Scientist: The target is a lipid/polyisoprenoid-binding YceI-like domain-containing protein from Lysinibacillus.

Target sequence: MKKYAIDYSHSTIGFSVRHMMISQIHGTFESYHAELAVSDIVQIQDAKISFSLIVASVSTKNFDRDVHLVSPDFFDADVYPKIHFESTYIEKLENNKFAIHGDLTIKNITKAVVFTTVYIGSSMNPWAQEVHGFQSRSKIDRRDFNLVYNALLETGGVLISDEIDIVVDLEINLL

Starting minibinder: MKNITIYVTVIKDGKEYKEEFKLKGRNPKVRGFVVLNRIKHKYGNVKDLEITIDDEDDVETLSGDIEELMEELQ

Computed backbone of the complex, before any changes:
């Protein structure tokens, strides 16, 4: 199997959640490590994929919110400093489209999740390396991970939706 | 939960900037990382930074490149 590296300056681990049901809050985890191994970059069914995200690297571009996200109300980063993902099996859905199944661990809770992943393509960078682009998406319910802080609006709605959209954009190259 | 006070001095383009953060937490390194992430967003990848983390029990001062300090606080 061949190992691949992430180009961190052209990759993002992002999420979004609905705010008061009328807008979205977008965030990223800006520090993380990945192990990416696969025999064929365009046929990734045999890939071994793991990620470790530094919870304290969360950014929603609002410092008070970011501090709150690392508190015991949410991630409780003092106790659970990292979020982990490890792939379990990968199936091909169509040309250039895959379902990556894996175990997502947030806090002390591990759940099976699926990332729908598209191979975008490849290009050569200025240093003559072939770079491969992927986008992966998933939806999770934050209640499954005991991320249950919210506030009720006087109209009976909620401040923050339970569903979290995850979008991961990667540029990777052969090590 | 401890009171954690974090002082940051940044040298950027020959100018000195000082900031102070008063936070609460159990792990001063986690709070230090959160603060450095904000400093990185505000000032960029600065090479000349000092951070002091005072958690009421201990005081730790680190200095250097922001990326290296963030790695140390992981």
């Amino acid at each position: 199997m061949k190992k691949y590296a992430i180009d961190y300056s052209h990759s993002t681990i992002g999420f979004s959640v609905r705010h008061m049901m009328i807008s979205q809050i977008h965030g990223t985890f800006e520090s993380y490590h990945a192990e990416l191994a696969v025999s064929d970059i365009v046929q990734i069914q045999d890939a071994k994929i793991s990620f470790s995200l530094i919870v304290a690297s969360v950014s929603t571009k609002n410092f008070d919110r970011d501090v709150h996200l690392v508190s015991p109300d949410f991630f409780d980063a003092d106790v659970y400093p990292k979020i982990h993902f490890e792939s379990t099996y990968i199936e091909k859905l169509e040309n250039n489209k895959f379902a990556i199944h894996g175990d997502l661990t947030i806090k002390n809770i591990t759940k099976a999740v699926v990332f729908t992943t598209v191979y975008i393509g490849s290009s050569m960078n200025p240093w003559a390396q072939e770079v491969h682009g992927f986008q992966s998406r998933s939806k999770i319910d934050r209640r499954d991970f005991n991320l249950v802080y919210n506030a009720l609006l006087e109209t009976g709605g909620v401040l923050i939706s339970d569903e979290i959209d995850i979008v991961v954009d990667l540029e990777i190259n052969l090590l | 939960m401890k009171n954690i006070t974090i002082y940051v001095t940044v040298i950027k383009d020959g100018k000195e900037y000082k900031e102070e953060f008063k936070l609460k937490g159990r792990n001063p390194k986690v709070r230090g990382f959160v603060v450095l992430n904000r400093i990185k967003h505000k000032y960029g990848n600065v090479k000349d930074l000092e951070i002091t983390i005072d958690d009421e029990d201990d005081v730790e001062t680190l200095s250097g490149d922001i990326e290296e300090l963030m790695e140390e606080l992981q």

The structures and binding effects are all computed, not measured, and may be mistaken.

What does V34M+K40R do to the binder in the first trial?

Colleague: It is expected to enhance affinity, and becomes the parent sequence. In the binder's first helix, Val34 rests against target Ala56, Phe63 and Val70. Methionine trades Phe63 for Asp66 and Val67, perhaps fitting this largely nonpolar patch better. Binder Arg40 only grazes target Glu30 and Ser31, but neither mutation is tested alone.

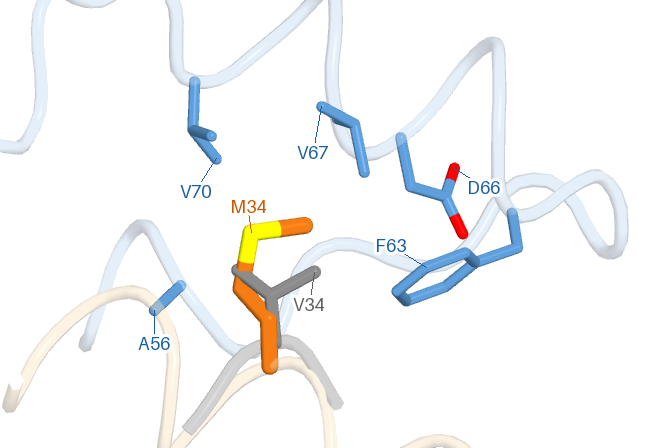
V34M beside target Ala56, Phe63, Asp66, Val67 and Val70, with the old side chain gray, the new one orange and target residues blue. Dashes in these pictures mark polar contacts in a single prediction; the text goes by what most predictions agree on, which may be fewer bonds.

Scientist: What about V35M+N37E, on that same helix?

Colleague: This is predicted to diminish binding sharply. Binder Met35 sits more firmly against target Phe63 than valine does, but position 37 switches its hydrogen bond from target Glu30 to Ser31, and binder His41 loses its bond to Glu30 too. Repulsion between the two glutamates may contribute.

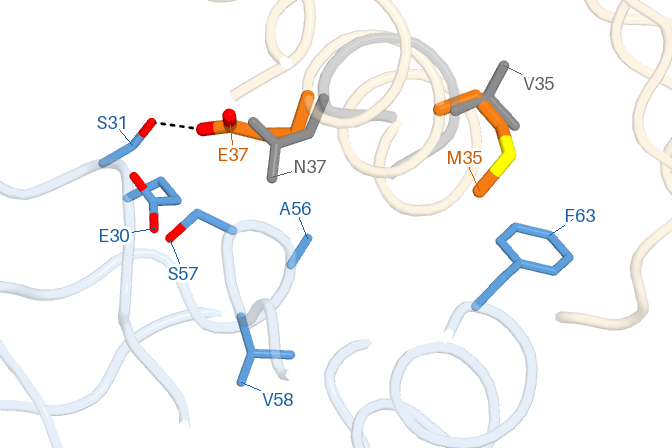
N37E and V35M near target Glu30, Ser31, Ser57 and Phe63.

Scientist: How does R26L+M34K fare?

Colleague: It is expected to be a much weaker binder. Loop position 26 keeps its backbone hydrogen bond to target Asp78. Binder Lys34 bonds to the backbone of target Ala56 and Val58 but abandons Val67 and Val70. Placing a charge in that patch is plausibly costly.

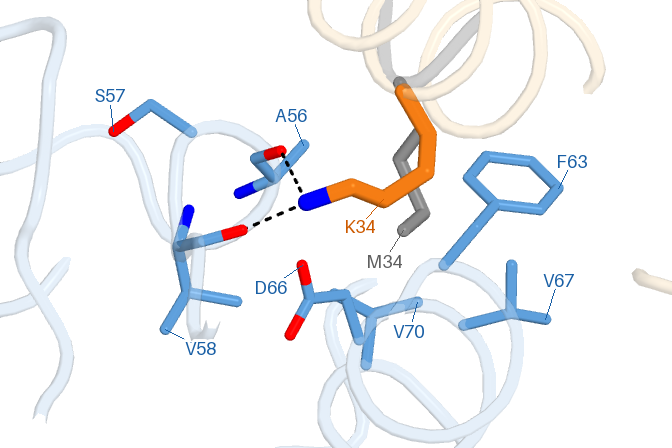
M34K among target Ala56, Val58, Asp66, Val67 and Val70.

Scientist: And F33Y+V35M?

Colleague: That is expected to reduce affinity greatly. On the binder helix, Tyr33 keeps phenylalanine's contacts with target Ile54, Ala56 and Ser57 and adds a hydrogen bond to Ser31, while Met35 again leans on target Phe63. These contacts don't explain the decline.

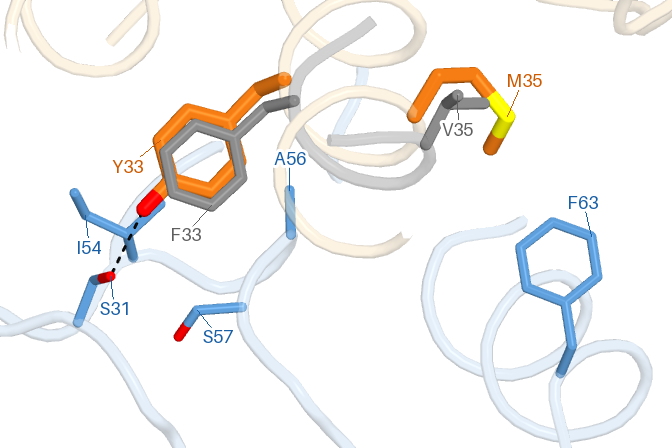
F33Y and V35M with target Ser31, Ile54, Ala56, Ser57 and Phe63.

Scientist: What happens with F21R+G25K, in the binder's second strand?

Colleague: The pair is predicted to diminish binding. Binder Arg21 still lies against target Phe63, though it may suit that ring less well than another phenylalanine does. Position 25 loses its faint contact with target Asp78, and binder Arg26 leaves Asp78 for target Pro72, so the loop may share the blame.

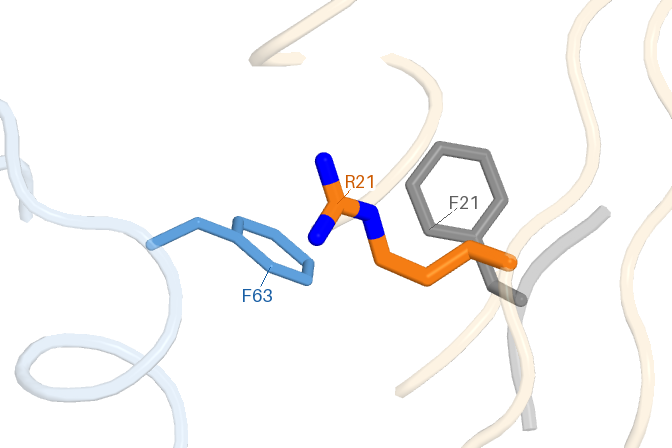
F21R next to target Phe63.

Scientist: Back on the helix, what does R38H+R40K do?

Colleague: It is expected to leave affinity about unchanged, so the parent sequence stays. Binder His38 meets target Phe63 as arginine does, and Lys40 gives up only a light touch on target Glu30 and Ser31. Neither arginine appears essential here.

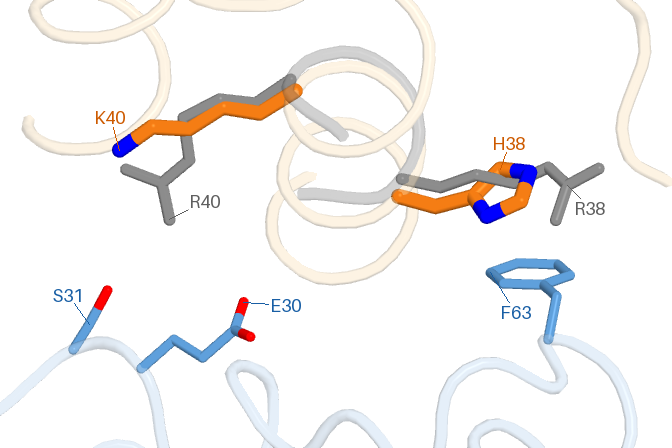
R38H and R40K with target Glu30, Ser31 and Phe63.

Scientist: What is the prediction for R31N+M34E?

Colleague: It is expected to be a far weaker binder. The modelled complex is too uncertain to assign new contacts. In the parent sequence, helix residue Arg31 forms a salt bridge with target Asp78, which neutral asparagine cannot make. Binder Glu34 would also bring a negative charge toward the target's nonpolar patch and Asp66. Either could hurt.

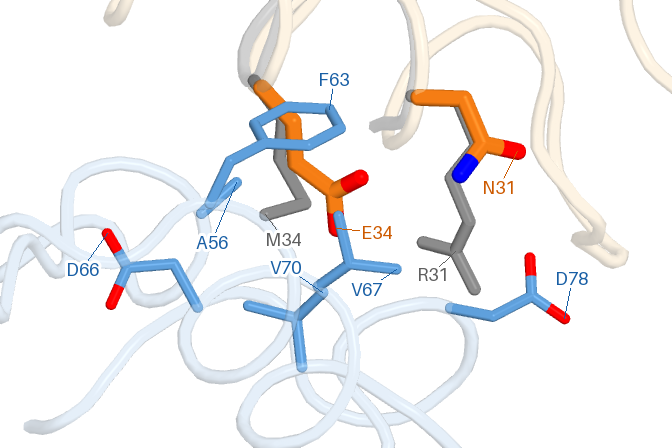
M34E and R31N with target Ala56, Asp66, Val67, Val70 and Asp78.

Scientist: How about F33W+M34L?

Colleague: This trial is predicted to diminish binding greatly. Binder Trp33 gains target Ser31 but loses Ile54, and Leu34 loses target Ala56. A new salt bridge from binder Arg40 to target Glu30 apparently fails to compensate. The larger ring may disturb its neighbor's fit, although the two effects aren't separated.

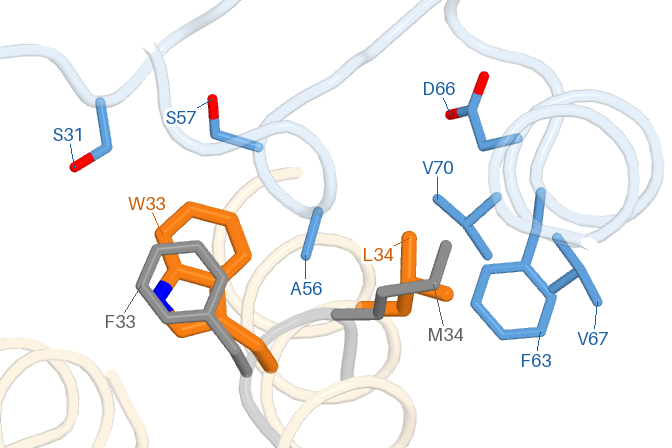
M34L and F33W near target Ser31, Ala56, Asp66, Val67 and Val70.

Scientist: And N27V+R38H?

Colleague: This is predicted to boost binding, and both mutations join the parent sequence. In the binder loop, Val27 retains asparagine's contact with target Asp78, including a backbone hydrogen bond, and binder His38 stays against target Phe63. Binder Val30 loses target Ala77, so the contacts offer no clear reason for the gain. R38H's place in an earlier neutral pair points tentatively to N27V.

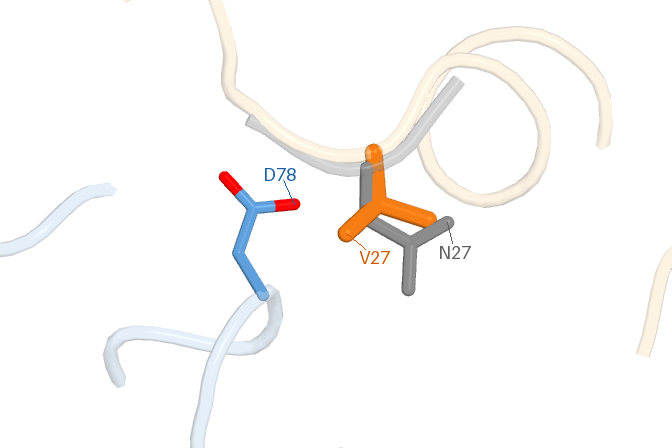
N27V beside target Asp78.

Scientist: What do two tyrosines do, in R31Y+N37Y?

Colleague: They are expected to reduce affinity substantially. Binder Tyr31 forfeits the salt bridge to target Asp78. Binder Asn37 hydrogen-bonds to target Glu30 and the Ser57 backbone, whereas tyrosine merely rests against them and bonds to Ser31. Binder His41 also loses its Glu30 bond, suggesting that a bulky ring disrupts this polar network.

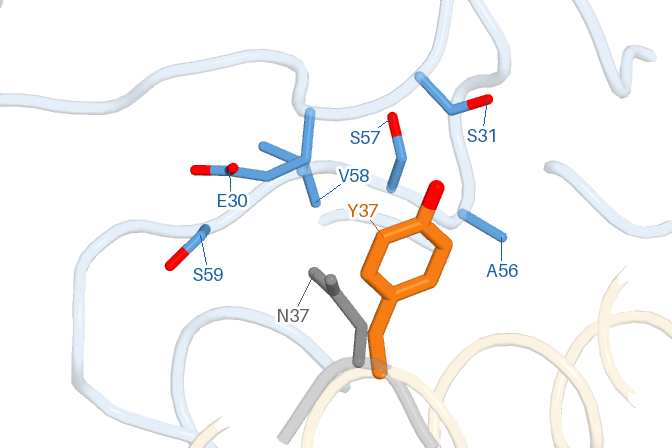
N37Y near target Glu30, Ser31, Ser57 and Ser59.

Scientist: And R31V+N37K, at the same positions?

Colleague: That is expected to be a much weaker binder too. Binder Val31 makes no lasting target contact. Binder Lys37 exchanges asparagine's hydrogen bonds for one to the target's Val58 backbone and a salt bridge with Asp66, while binder Arg40 pairs with target Glu30. New charge pairs seem unable to replace the original interactions.

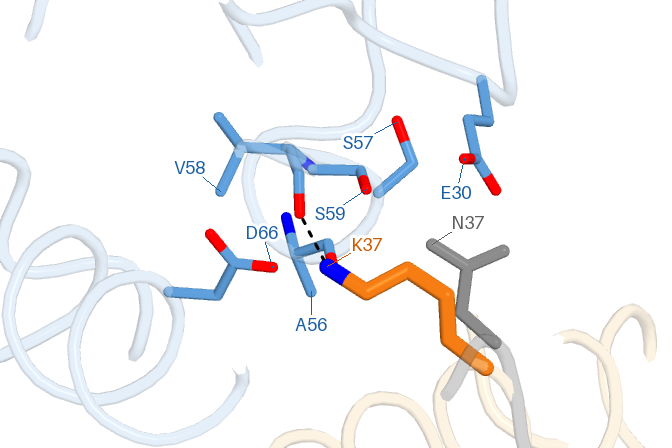
N37K with target Glu30, Ser57, Val58 and Asp66.

Scientist: What follows from L23S+V35S?

Colleague: These mutations are expected to reduce affinity. Leu23, on the binder's second strand, covers target Phe63 and Val67, but serine reaches only Val67. Position 35 still just brushes Phe63. Less hydrophobic cover is a likely cost, and binder Val27 also loses its bond to target Asp78, while binder Phe33 loses target Ile54.

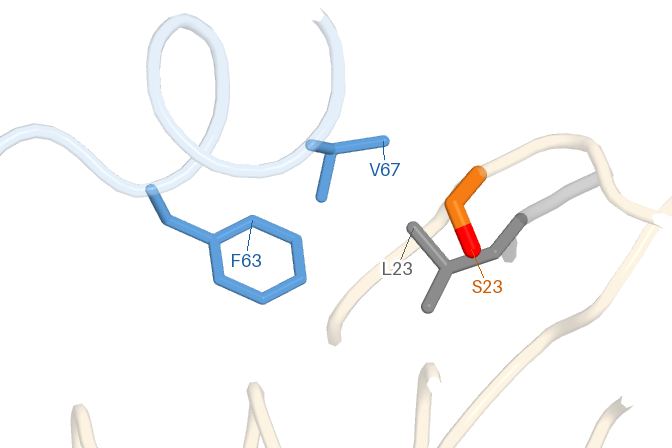
L23S beside target Phe63 and Val67.

Scientist: How does R31H+F33M compare with the parent sequence?

Colleague: It is predicted to diminish binding severely. Binder His31, shorter than arginine and mostly uncharged, scarcely reaches target Asp78. Binder Met33 keeps target Ala56 but loses Ile54 and Ser57, perhaps because a flexible chain cannot cover the same surface as a flat ring.

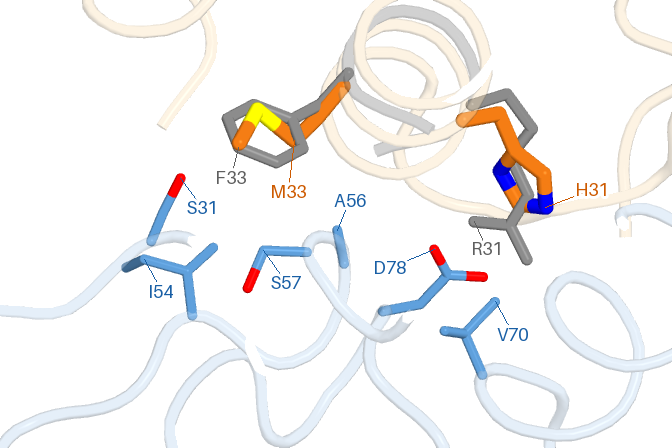
F33M and R31H with target Ile54, Ala56, Ser57 and Asp78.

Scientist: What if both become asparagine, R31N+F33N?

Colleague: The result is expected to be a far weaker binder. Binder Asn31 has no stable target partner, and Asn33 contacts only target Ala56. As in the previous trial, the Asp78 salt bridge and the aromatic packing disappear together, so their individual costs are unknown.

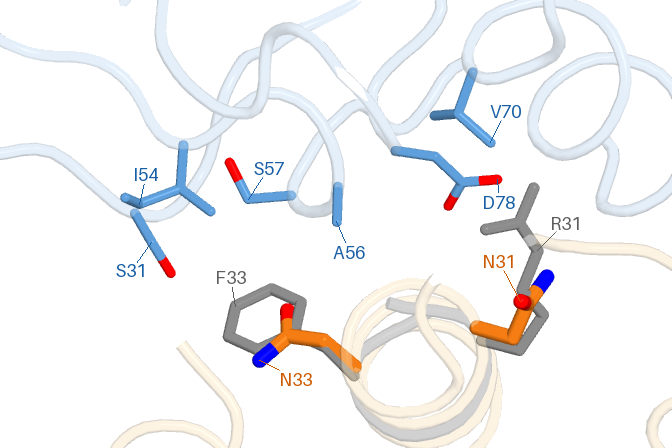
F33N and R31N with target Ile54, Ala56, Ser57 and Asp78.

Scientist: What does V27I+G64A do?

Colleague: Predicted binding is about the same, and the parent sequence is kept. Binder Ile27 still touches target Asp78 without the backbone hydrogen bond, and binder Arg26 loses a salt bridge to target Asp76. Both losses seem tolerable here. Position 64, in the binder's fourth strand, has no consistent target contact either way.

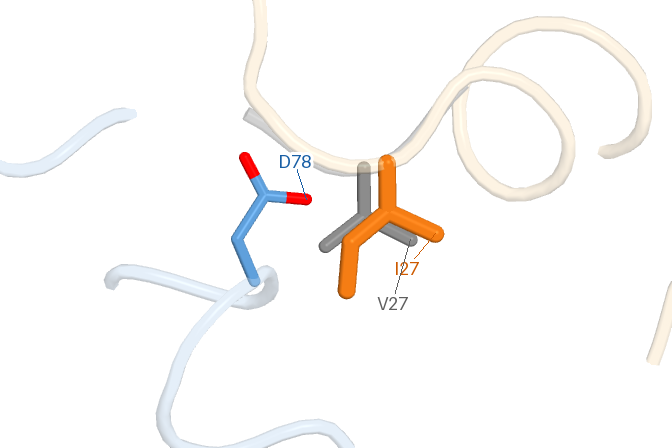
V27I next to target Asp78.

Scientist: And V27Y+R31Y?

Colleague: That combination is expected to reduce affinity sharply. Target Asp78 loses both its backbone hydrogen bond with binder position 27 and its salt bridge with position 31. Binder Arg26 picks up a bridge to Asp78, apparently an insufficient substitute, and binder Leu23 slips off target Phe63.

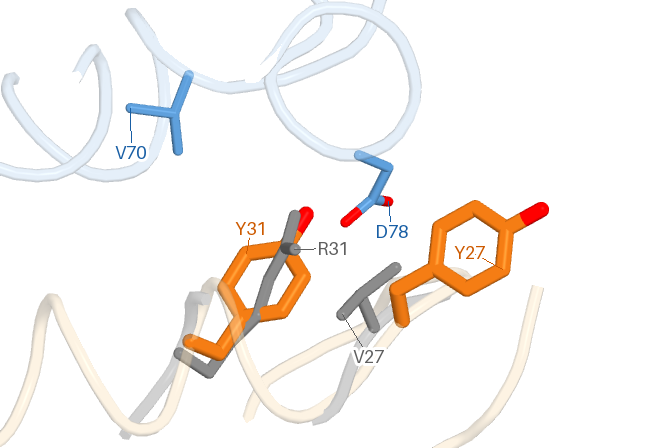
R31Y and V27Y near target Val70 and Asp78.

Scientist: What about M34L+H41N?

Colleague: It is expected to be a stronger binder, and becomes the parent sequence. Binder Leu34 keeps all of methionine's partners and adds target Phe63. Further along the helix, Asn41 preserves histidine's hydrogen bonds to target Glu30 and Ser59, while binder Phe33 and Arg40 both engage target Ser31. The helix may sit more snugly, though neither mutation can take sole credit. Leucine's poor showing alongside F33W suggests its fit depends on its neighbors.

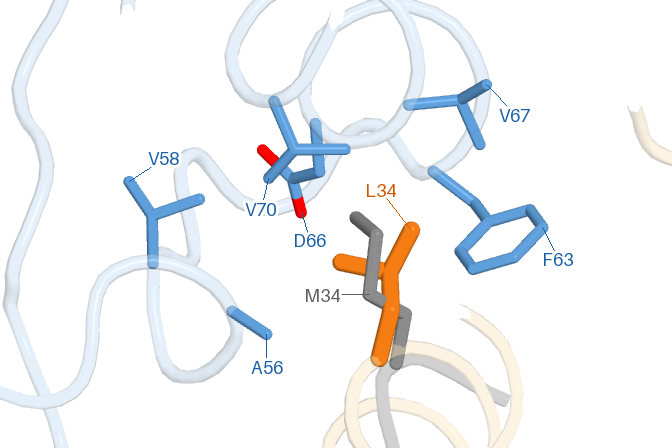
M34L among target Ala56, Phe63, Asp66, Val67 and Val70.

Scientist: How does G25R+R26W turn out?

Colleague: It is predicted to diminish binding greatly. Binder Arg26 forms salt bridges with target Asp76 and Asp78, whereas tryptophan lies against target Val70, Ser71 and Pro72. Binder Arg25 only skims target Asp64 and His68. Asp78 gains binder Lys29 but loses its bonds to Val27 and Arg31, suggesting an unfavorable rearrangement around this acidic loop.

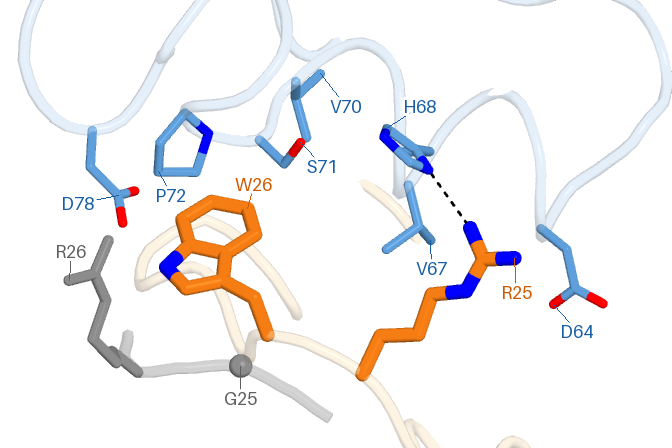
R26W and G25R, with the old binder overlaid on the new pose, near target Asp64, His68, Val70, Pro72 and Asp78.

Scientist: Which design is best overall?

Colleague: The one carrying N27V+V34L+R38H+K40R+H41N relative to the start. It is expected to be a much stronger binder than the starting design, and its interface is modelled with confidence.

Its sequence: MKNITIYVTVIKDGKEYKEEFKLKGRVPKVRGFLVLNHIRNKYGNVKDLEITIDDEDDVETLSGDIEELMEELQ

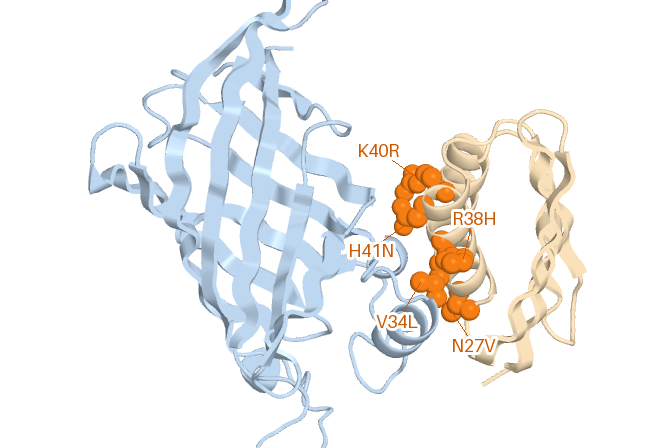
The final complex, with the target pale blue, the binder pale orange and side chains that differ from the start as orange spheres.

Scientist: So what does this target want from a binder?

Colleague: The predictions favor a hydrophobic center flanked by specific polar contacts, although paired mutations leave individual contributions uncertain. In the center, binder position 34 suits leucine or methionine against target Ala56, Val67 and Val70. Binder Phe33 covers target Ile54, Ala56 and Ser57, while binder Phe21, Leu23 and His38 join Leu34 around target Phe63.

On one flank, the target's acidic loop favors binder Arg26 and Arg31, with valine or isoleucine at 27. On the other, compact, neutral hydrogen-bonding side chains, binder Asn37 and Asn41, suit target Glu30, Ser57 and Ser59. Binder Arg40 adds a bond to target Ser31, though positions 38 and 40 tolerate some change.

The predictions argue against replacing binder Arg26, Arg31, Phe33 or Asn37, since every trial that does so fares far worse. They also disfavor a charge at 34 and, more tentatively, methionine at 35 or polar replacements at 21 and 23. An added hydrogen bond or salt bridge is no assurance of better predicted binding when existing contacts are lost.